The target is a DUF2280 domain-containing protein from Paraburkholderia xenovorans. The binding site lies toward its C-terminal end, covering a helical surface and the largely looped tail that follows.

Target sequence: MKFAPLPTTIKRHIVRALACFDTPSEVVRQVREQFNVQITRASAQRYDPTRAAGETLSEELRTLFFDTREHFVEELEKLPLAHRATRLRRLESLYDRASESGNLKAALGALALAAKEMQPFEYQDVDDSDNPDEVE

The starting design is an 85-residue minibinder with three helices: MSEAEELLALMRELLGSFEPMVRGLAKMRRYRDPARRALRELRRLYREYERTGDEEYVRRFAELSAEVLRIDKEAEERIERARRR

Folding the sequences together gives this model.
Amino acid sequence: MKFAPLPTTIKRHIVRALACFDTPSEVVRQVREQFNVQITRASAQRYDPTRAAGETLSEELRTLFFDTREHFVEELEKLPLAHRATRLRRLESLYDRASESGNLKAALGALALAAKEMQPFEYQDVDDSDNPDEVE
Amino acid sequence: MSEAEELLALMRELLGSFEPMVRGLAKMRRYRDPARRALRELRRLYREYERTGDEEYVRRFAELSAEVLRIDKEAEERIERARRR
């Protein structure tokens, strides 16, 4: 691909998607599907001002990133249960579709993200004795 | 990075997530044996794909991974129910 500059509309899409925690791989797919433009994962990463690769992001795009992220986090924090549960439901749907189409990379990606969502929970009451008065 | 290298990287990432998850599940008798068997089989499927390049092993790996996540969700729900009492 030649090194032509991206249109501002596409740059803003990349920034907004990364601000909402989409992965660079997801962003590459979105840009191809929505704008019929192919970019690399590395190119997308340069639009994330929280990474070293994004340190030189323009002030306009940097402001868009953090404003978008703040709003996105505020919406998620209003319904914490829906926050995690909703993301897991979306990932399960993505896994199902990817698996049905034979897209192994997307299937594994969805599972990897779901596994990360489940790791913070600890089993504090877990010992060899399950609750013996549990009916089932 | 080649497609095979990407698949192997995702499988390794999943194994890395499952190791502490299975360690936690193993503290519950109900889930100990099934979780440990699943992790052993996931490791086997990873090695077979690495050796052969046969994507059927990736497909089976994905399916078993989904089952481990289902088991963990069930375990979390069981613990949550117990805490509400």

All structures and outcomes here come from computation, and only experiments could confirm them.

At the outset, the binder's first and third helices lie against the target helix that runs through Leu104 to Met118. Farther along, the third helix and the loop after the first helix meet the tail. Each trial alters the best design so far and is compared with it.

## Trial 1: positions 79 and 80

What happens with I79T/E80L, near the end of the binder's third helix? The design is predicted to bind more tightly, and both changes are carried forward.

Binder Ile79 packs against target Tyr123. Threonine keeps that contact, adds Phe121 and Gln124, and hydrogen-bonds to the Gln124 backbone. Binder Glu80 has no lasting contact, whereas leucine rests on target Phe121. A small polar side chain plausibly suits exposed backbone, and a nonpolar one an aromatic ring, but their separate contributions are unknown.

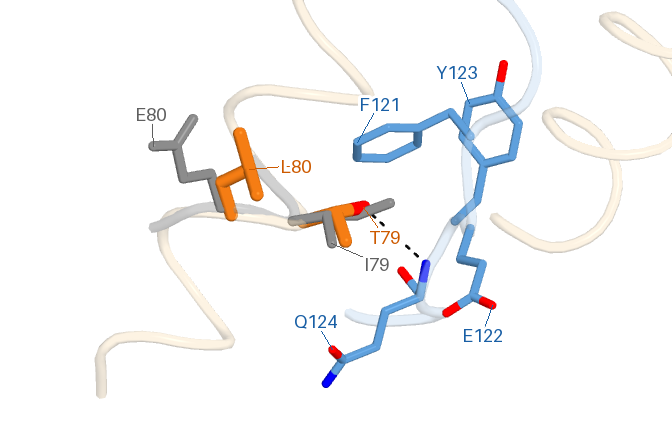
I79T/E80L near target Phe121, Tyr123 and Gln124, with the old binder overlaid on the new pose, old side chains in gray, new ones in orange and target residues in blue. These views use one predicted model apiece and draw its polar contacts as dashes; the description keeps to bonds found in a majority of the models.

## Trial 2: positions 14 and 59

How does the design fare with L14H/R59M, in its first and third helices? The pair is predicted to be very harmful and is dropped.

Binder Leu14 sits on target Leu111 and Ala112. Histidine touches both and adds hydrogen bonds to the backbone of Leu108 and Ala112, but these may not repay the cost of putting a polar ring on a nonpolar surface. Binder Met59 lies against target Leu104, just as arginine does.

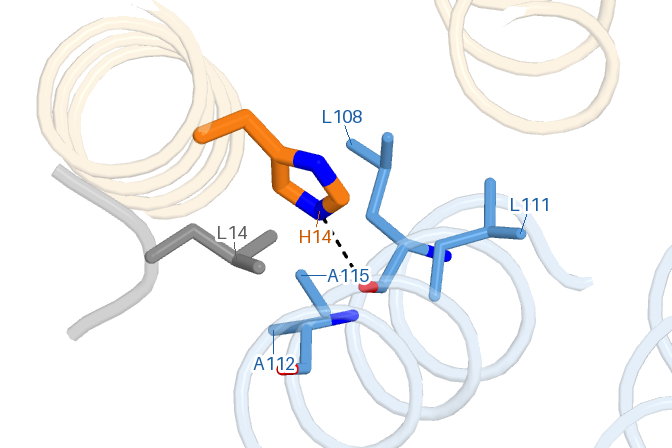
L14H beside target Leu108, Leu111, Ala112 and Ala115.

## Trial 3: positions 14 and 83

What about L14F/R83K, which keeps one position nonpolar and the other positive? Predicted binding is much weaker, so neither change stays.

Binder Phe14 keeps target Leu111 but trades Ala112 for Ala115, perhaps because a broad, flat ring cannot settle where leucine does. Near the binder's end, Lys83 loses the hydrogen bond that arginine makes to the target's Glu122 backbone. Either change could contribute.

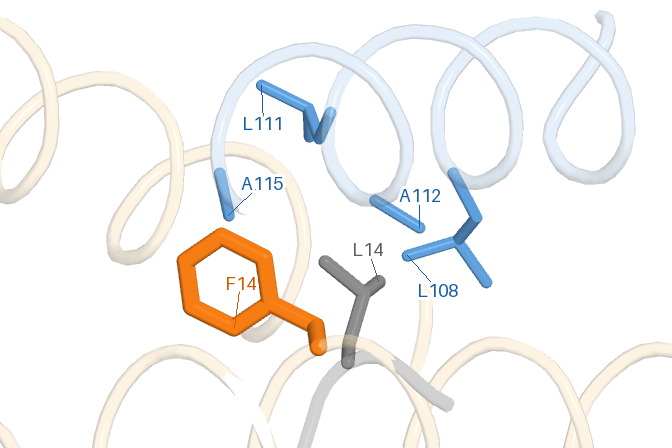
L14F beside target Leu108, Leu111, Ala112 and Ala115.

## Trial 4: positions 14 and 29

Where does L14D/R29H, in the first and second helices, lead? It is predicted to weaken binding and is set aside.

Binder Asp14 touches target Ala112 and hydrogen-bonds to its backbone, but gives up leucine's contact with Leu111. A short, charged side chain is probably a poor cover for this patch. Binder His29 forms hydrogen bonds with target Asp125, which arginine only brushes, yet the design as a whole still loses ground.

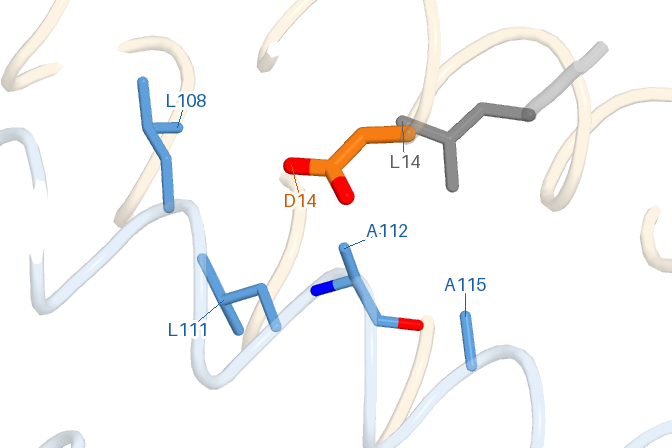
L14D beside target Leu108, Leu111, Ala112 and Ala115.

## Trial 5: positions 10 and 27

What follows from L10R/K27H, both in the first helix? These changes are predicted to be harmless, but with no clear gain they are not kept.

Binder Leu10 lies on target Lys105 and Leu108, while arginine lies on Leu108 and Gly109. Its long carbon stem may stand in for leucine while its charged tip stays in water. Binder position 27 only grazes target Asp125 with either side chain.

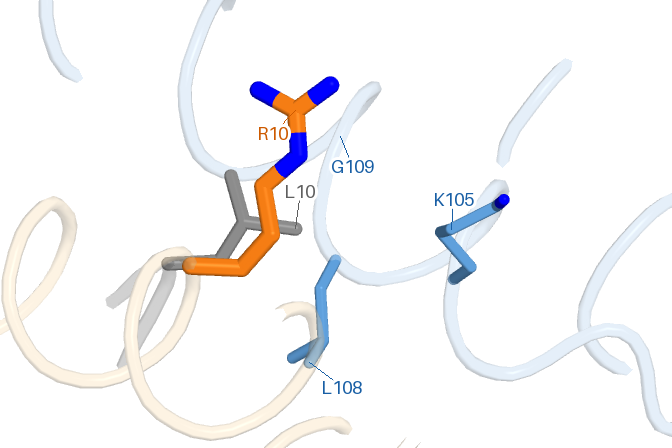
L10R near target Lys105, Leu108 and Gly109.

## Trial 6: positions 29 and 69

How do the second and third helices take R29F/L69V? The result is predicted to bind far more weakly and is discarded.

Binder Leu69 spans target Leu111, Ala115 and Met118, but the shorter valine reaches only Met118. Valine is also less comfortable in a helix. Binder Phe29, like arginine, makes only glancing contact with the acidic tail. Lost packing at 69 is a likely cause, though removing a positive charge near that tail may also matter.

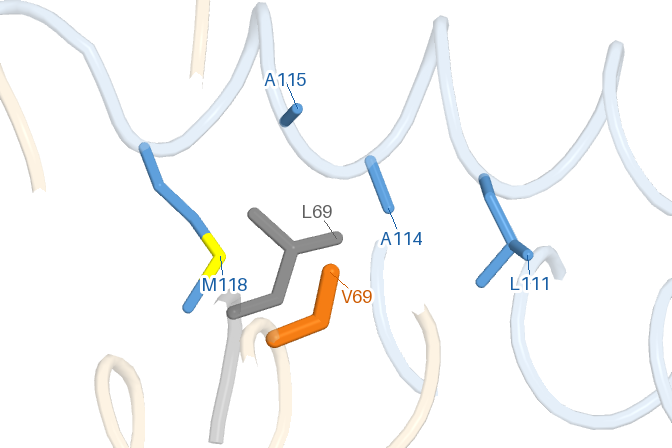
L69V near target Leu111, Ala114, Ala115 and Met118.

## Trial 7: positions 17 and 62

What if two small side chains grow, as in S17L/A62M? Predicted binding is about the same, and the best design so far stands.

Binder Ser17 and Ala62 hardly reach the target. Leucine, in the first helix, now meets target Ala112, Ala115 and Lys116. Methionine, in the third, extends among target residues including Tyr95, Leu104, Leu108 and Leu111, while binder Val58 loses Leu108. The contacts do not explain why so much added packing brings no benefit.

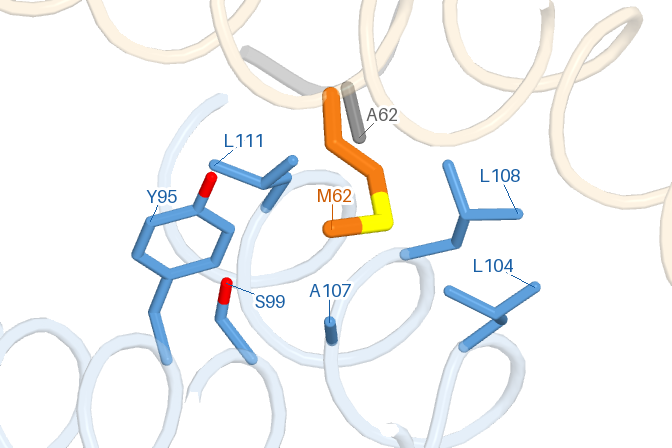
A62M among target Tyr95, Leu104, Leu108 and Leu111.

## Trial 8: positions 7 and 28

What comes of L7N/M28Y, in the first helix and the loop after it? The combination is predicted to be harmful and is rejected.

Binder Leu7 covers target Leu104 and Lys105, whereas asparagine touches Leu108 instead. Binder Met28 rests on target Tyr123 and Gln124, but tyrosine merely skims Asp128. The whole pose shifts, and the binder's third helix loses packing on target Phe121 and Tyr123. With both ends of the interface disturbed, neither change can be singled out.

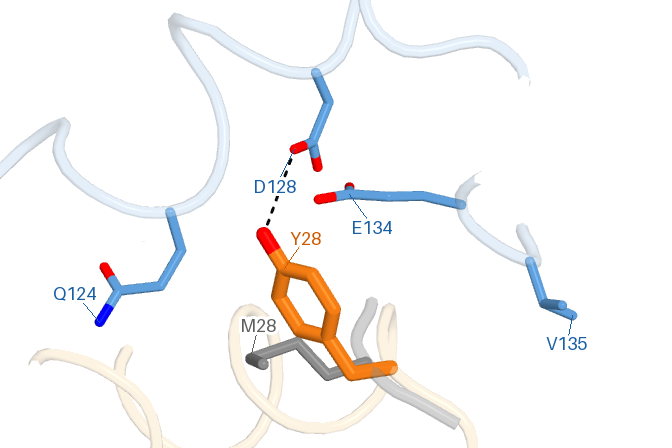
M28Y near target Gln124, Asp128 and Glu134, with the old binder overlaid on the new pose.

## Trial 9: positions 8 and 76

How does L8R/E76Q, in the first and third helices, compare? It is predicted to be helpful and becomes the best design so far.

Binder Glu76 forms a salt bridge with target Arg84 and packs on Phe121. Glutamine keeps the packing and exchanges the salt bridge for a hydrogen bond to the target's Met118 backbone. Its amide can donate to a backbone carbonyl, which charged glutamate cannot. Binder Arg83 also gains a hydrogen bond to target Gln124. Position 8 has no stable contact before or after, so Gln76 is the more obvious explanation, though it is not tested alone.

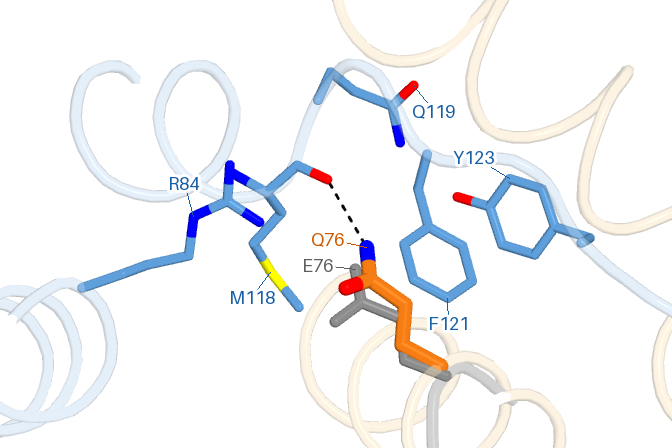
E76Q near target Arg84, Met118 and Phe121.

## Trial 10: positions 14 and 25

What is the effect of L14K/L25F, both in the first helix? A large loss of binding is predicted, and the changes are abandoned.

Binder Lys14 keeps target Leu111 and Ala112 and hydrogen-bonds to the Leu111 backbone, but loses Leu108. Binder Phe25 packs on target Tyr123 as leucine does, while binder Leu69 loses target Met118. Polar, aromatic, acidic and basic replacements for Leu14 all appear in poorer designs. Each has a companion change, but the pattern suggests that leucine's shape and nonpolar character both matter.

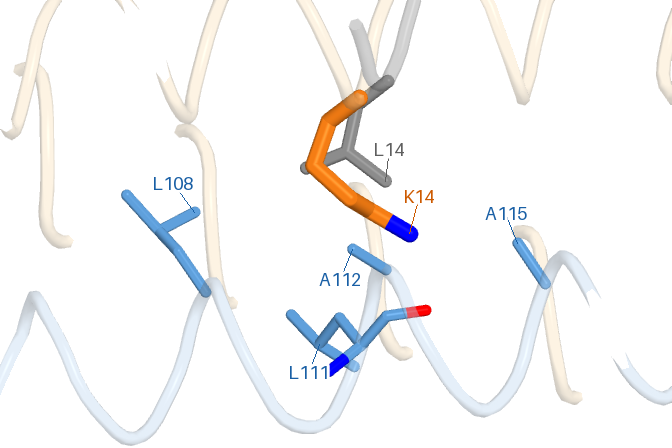
L14K beside target Leu108, Leu111, Ala112 and Ala115.

## Trial 11: positions 69 and 72

What does L69M/D72N do to the third helix? It is predicted to leave binding essentially unchanged and is not adopted.

Binder Met69 keeps target Ala115 and Met118 and swaps Leu111 for Ala114. Unlike valine, it seems long enough to cover the patch. Binder Asn72 loses aspartate's contact with target Met118 but preserves the hydrogen bond to Tyr123, so a negative charge appears unnecessary there.

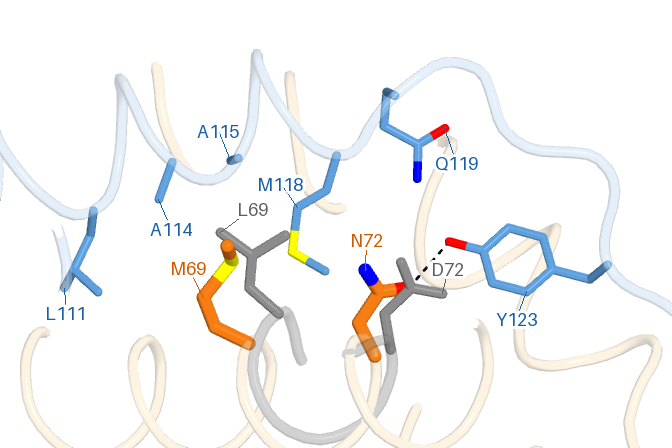
L69M/D72N near target Ala114, Ala115, Met118 and Tyr123.

## Trial 12: positions 61 and 69

And F61H/L69Y, along the same helix? The pair is predicted to be harmless, with no advantage that would carry it forward.

Binder His61 largely gives up phenylalanine's contact with target Leu108, though binder Met11 and Ala62 now touch that residue. Binder Tyr69 leaves target Leu111 and Ala115, keeps Met118, and reaches Ala114, Leu88 and Glu92, hydrogen-bonding to the last. Gains and losses may simply cancel.

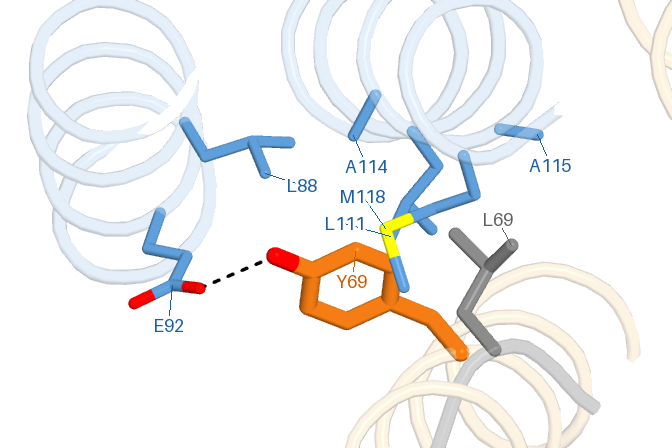
L69Y near target Leu88, Glu92, Ala114 and Met118.

## Trial 13: positions 28 and 72

How does the binder respond to M28I/D72A, in its loop and third helix? Predicted binding scarcely moves, so the design stays as it is.

Binder Ile28 preserves methionine's contacts with target Tyr123, Gln124 and Asp125, which tyrosine at this position fails to make. Binder Ala72 loses aspartate's packing and its hydrogen bond to Tyr123. Binder Gln76 now bonds to that tyrosine, which may compensate.

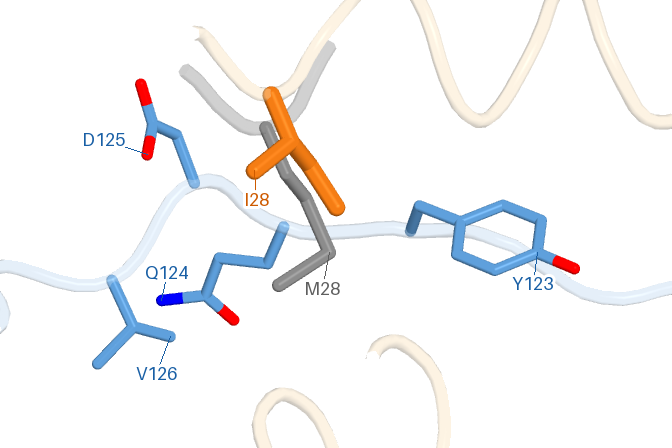
M28I beside target Tyr123, Gln124 and Asp125.

## Trial 14: positions 13 and 83

What happens when E13L/R83A removes a charge from both the first and third helices? The effect is predicted to be neutral, and neither change is retained.

Binder Leu13 touches target Ala112, as glutamate does. Binder Ala83 loses arginine's hydrogen bonds to target Gln124 and the Glu122 backbone, while binder Ala82 picks up target Val126. Those bonds appear dispensable, which points toward Phe14 as the larger problem in trial 3.

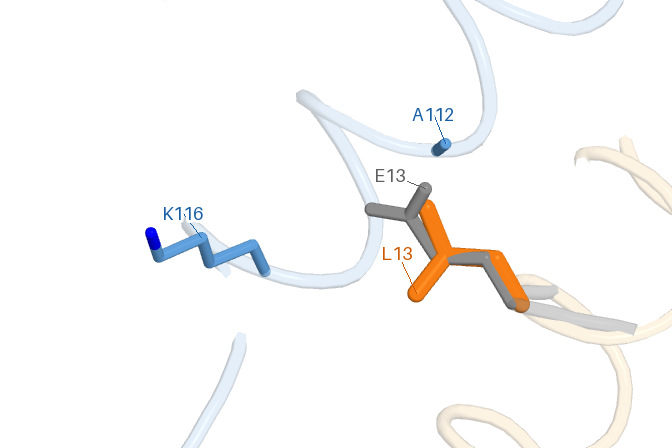
E13L near target Ala112 and Lys116.

## Trial 15: positions 17 and 76

What of S17Y/Q76R, which enlarges side chains in the first and third helices? This design is predicted to bind more weakly and is not pursued.

Binder Tyr17 reaches target Ala112, Ala115 and Lys116, as leucine does in trial 7, but binder Glu13 and Met21 lose contacts on that helix. Binder Arg76 keeps the bond to the target's Met118 backbone and the packing on Phe121, yet brings a positive charge close to target Arg84. Repulsion is a plausible cause, as is crowding by the tyrosine.

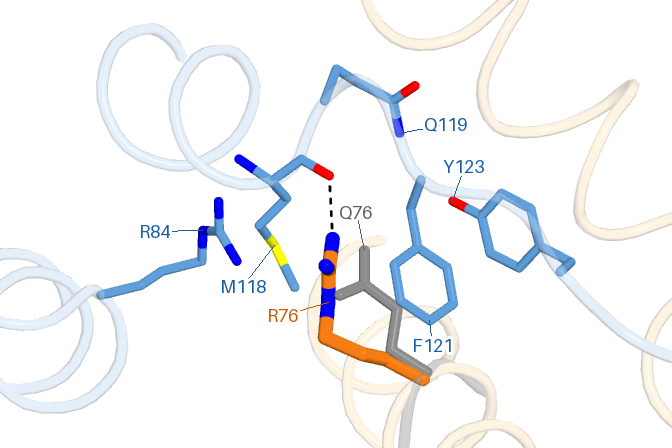
Q76R near target Arg84, Met118 and Phe121.

## Trial 16: positions 7 and 24

How does L7A/G24Q, at opposite ends of the first helix, turn out? The changes are predicted to be harmful and are left behind.

Binder Ala7 no longer packs on target Leu104 and Lys105, and binder Glu55 also loses Leu104. Binder Gln24 reaches target Tyr123, which glycine hardly touches, but this does not rescue the design. Both alanine and asparagine at position 7 uncover the same spot, suggesting that leucine's nonpolar bulk is useful there.

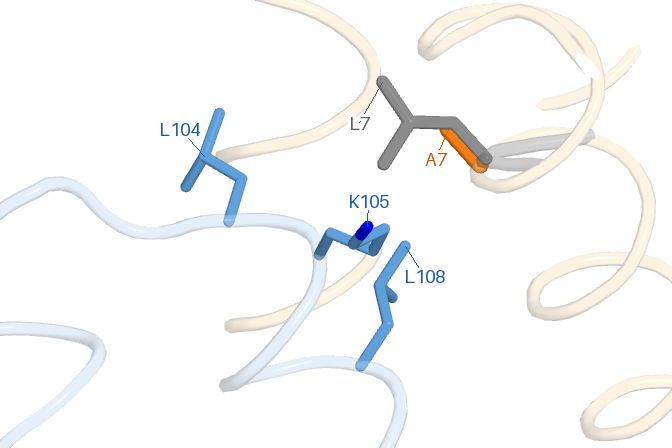
L7A near target Leu104, Lys105 and Leu108.

## What the predictions favor

The best design overall comes from trial 9 and carries L8R/E76Q/I79T/E80L. It is predicted to bind much more tightly than the starting design, and its interface is modelled with confidence.

Final sequence: MSEAEELRALMRELLGSFEPMVRGLAKMRRYRDPARRALRELRRLYREYERTGDEEYVRRFAELSAEVLRIDKEAQERTLRARRR

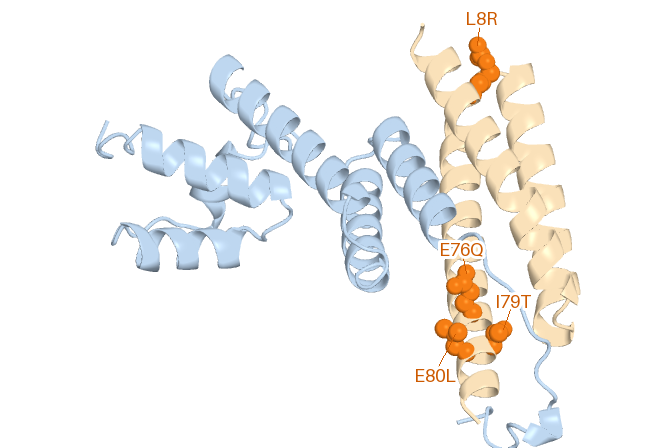
The final complex, with the target in pale blue, the binder in pale orange and side chains that differ from the start as orange spheres.

Because changes come in pairs, preferences at single positions remain inferences. Along the target helix, the predictions favor nonpolar side chains that fit closely: binder Leu7 on target Leu104 and Lys105, and binder Leu14 on Leu108, Leu111 and Ala112. Binder position 69 seems to need reach across the patch around target Met118, with leucine, methionine and tyrosine all tolerated.

Toward the tail, they favor packing on target Phe121 and Tyr123 together with neutral side chains that hydrogen-bond to backbone. Binder Gln76, Thr79 and Leu80 supply this, with methionine or isoleucine at 28 resting against the tail. Binder positions 10, 13, 72 and 83 look more forgiving.

The predictions argue against replacing the binder's Leu14, shortening its side chains at 7 or 69, placing tyrosine at 28, or putting a positive charge at 76 beside target Arg84. Extra bulk at binder positions 17 and 62 adds contacts without a predicted gain in binding.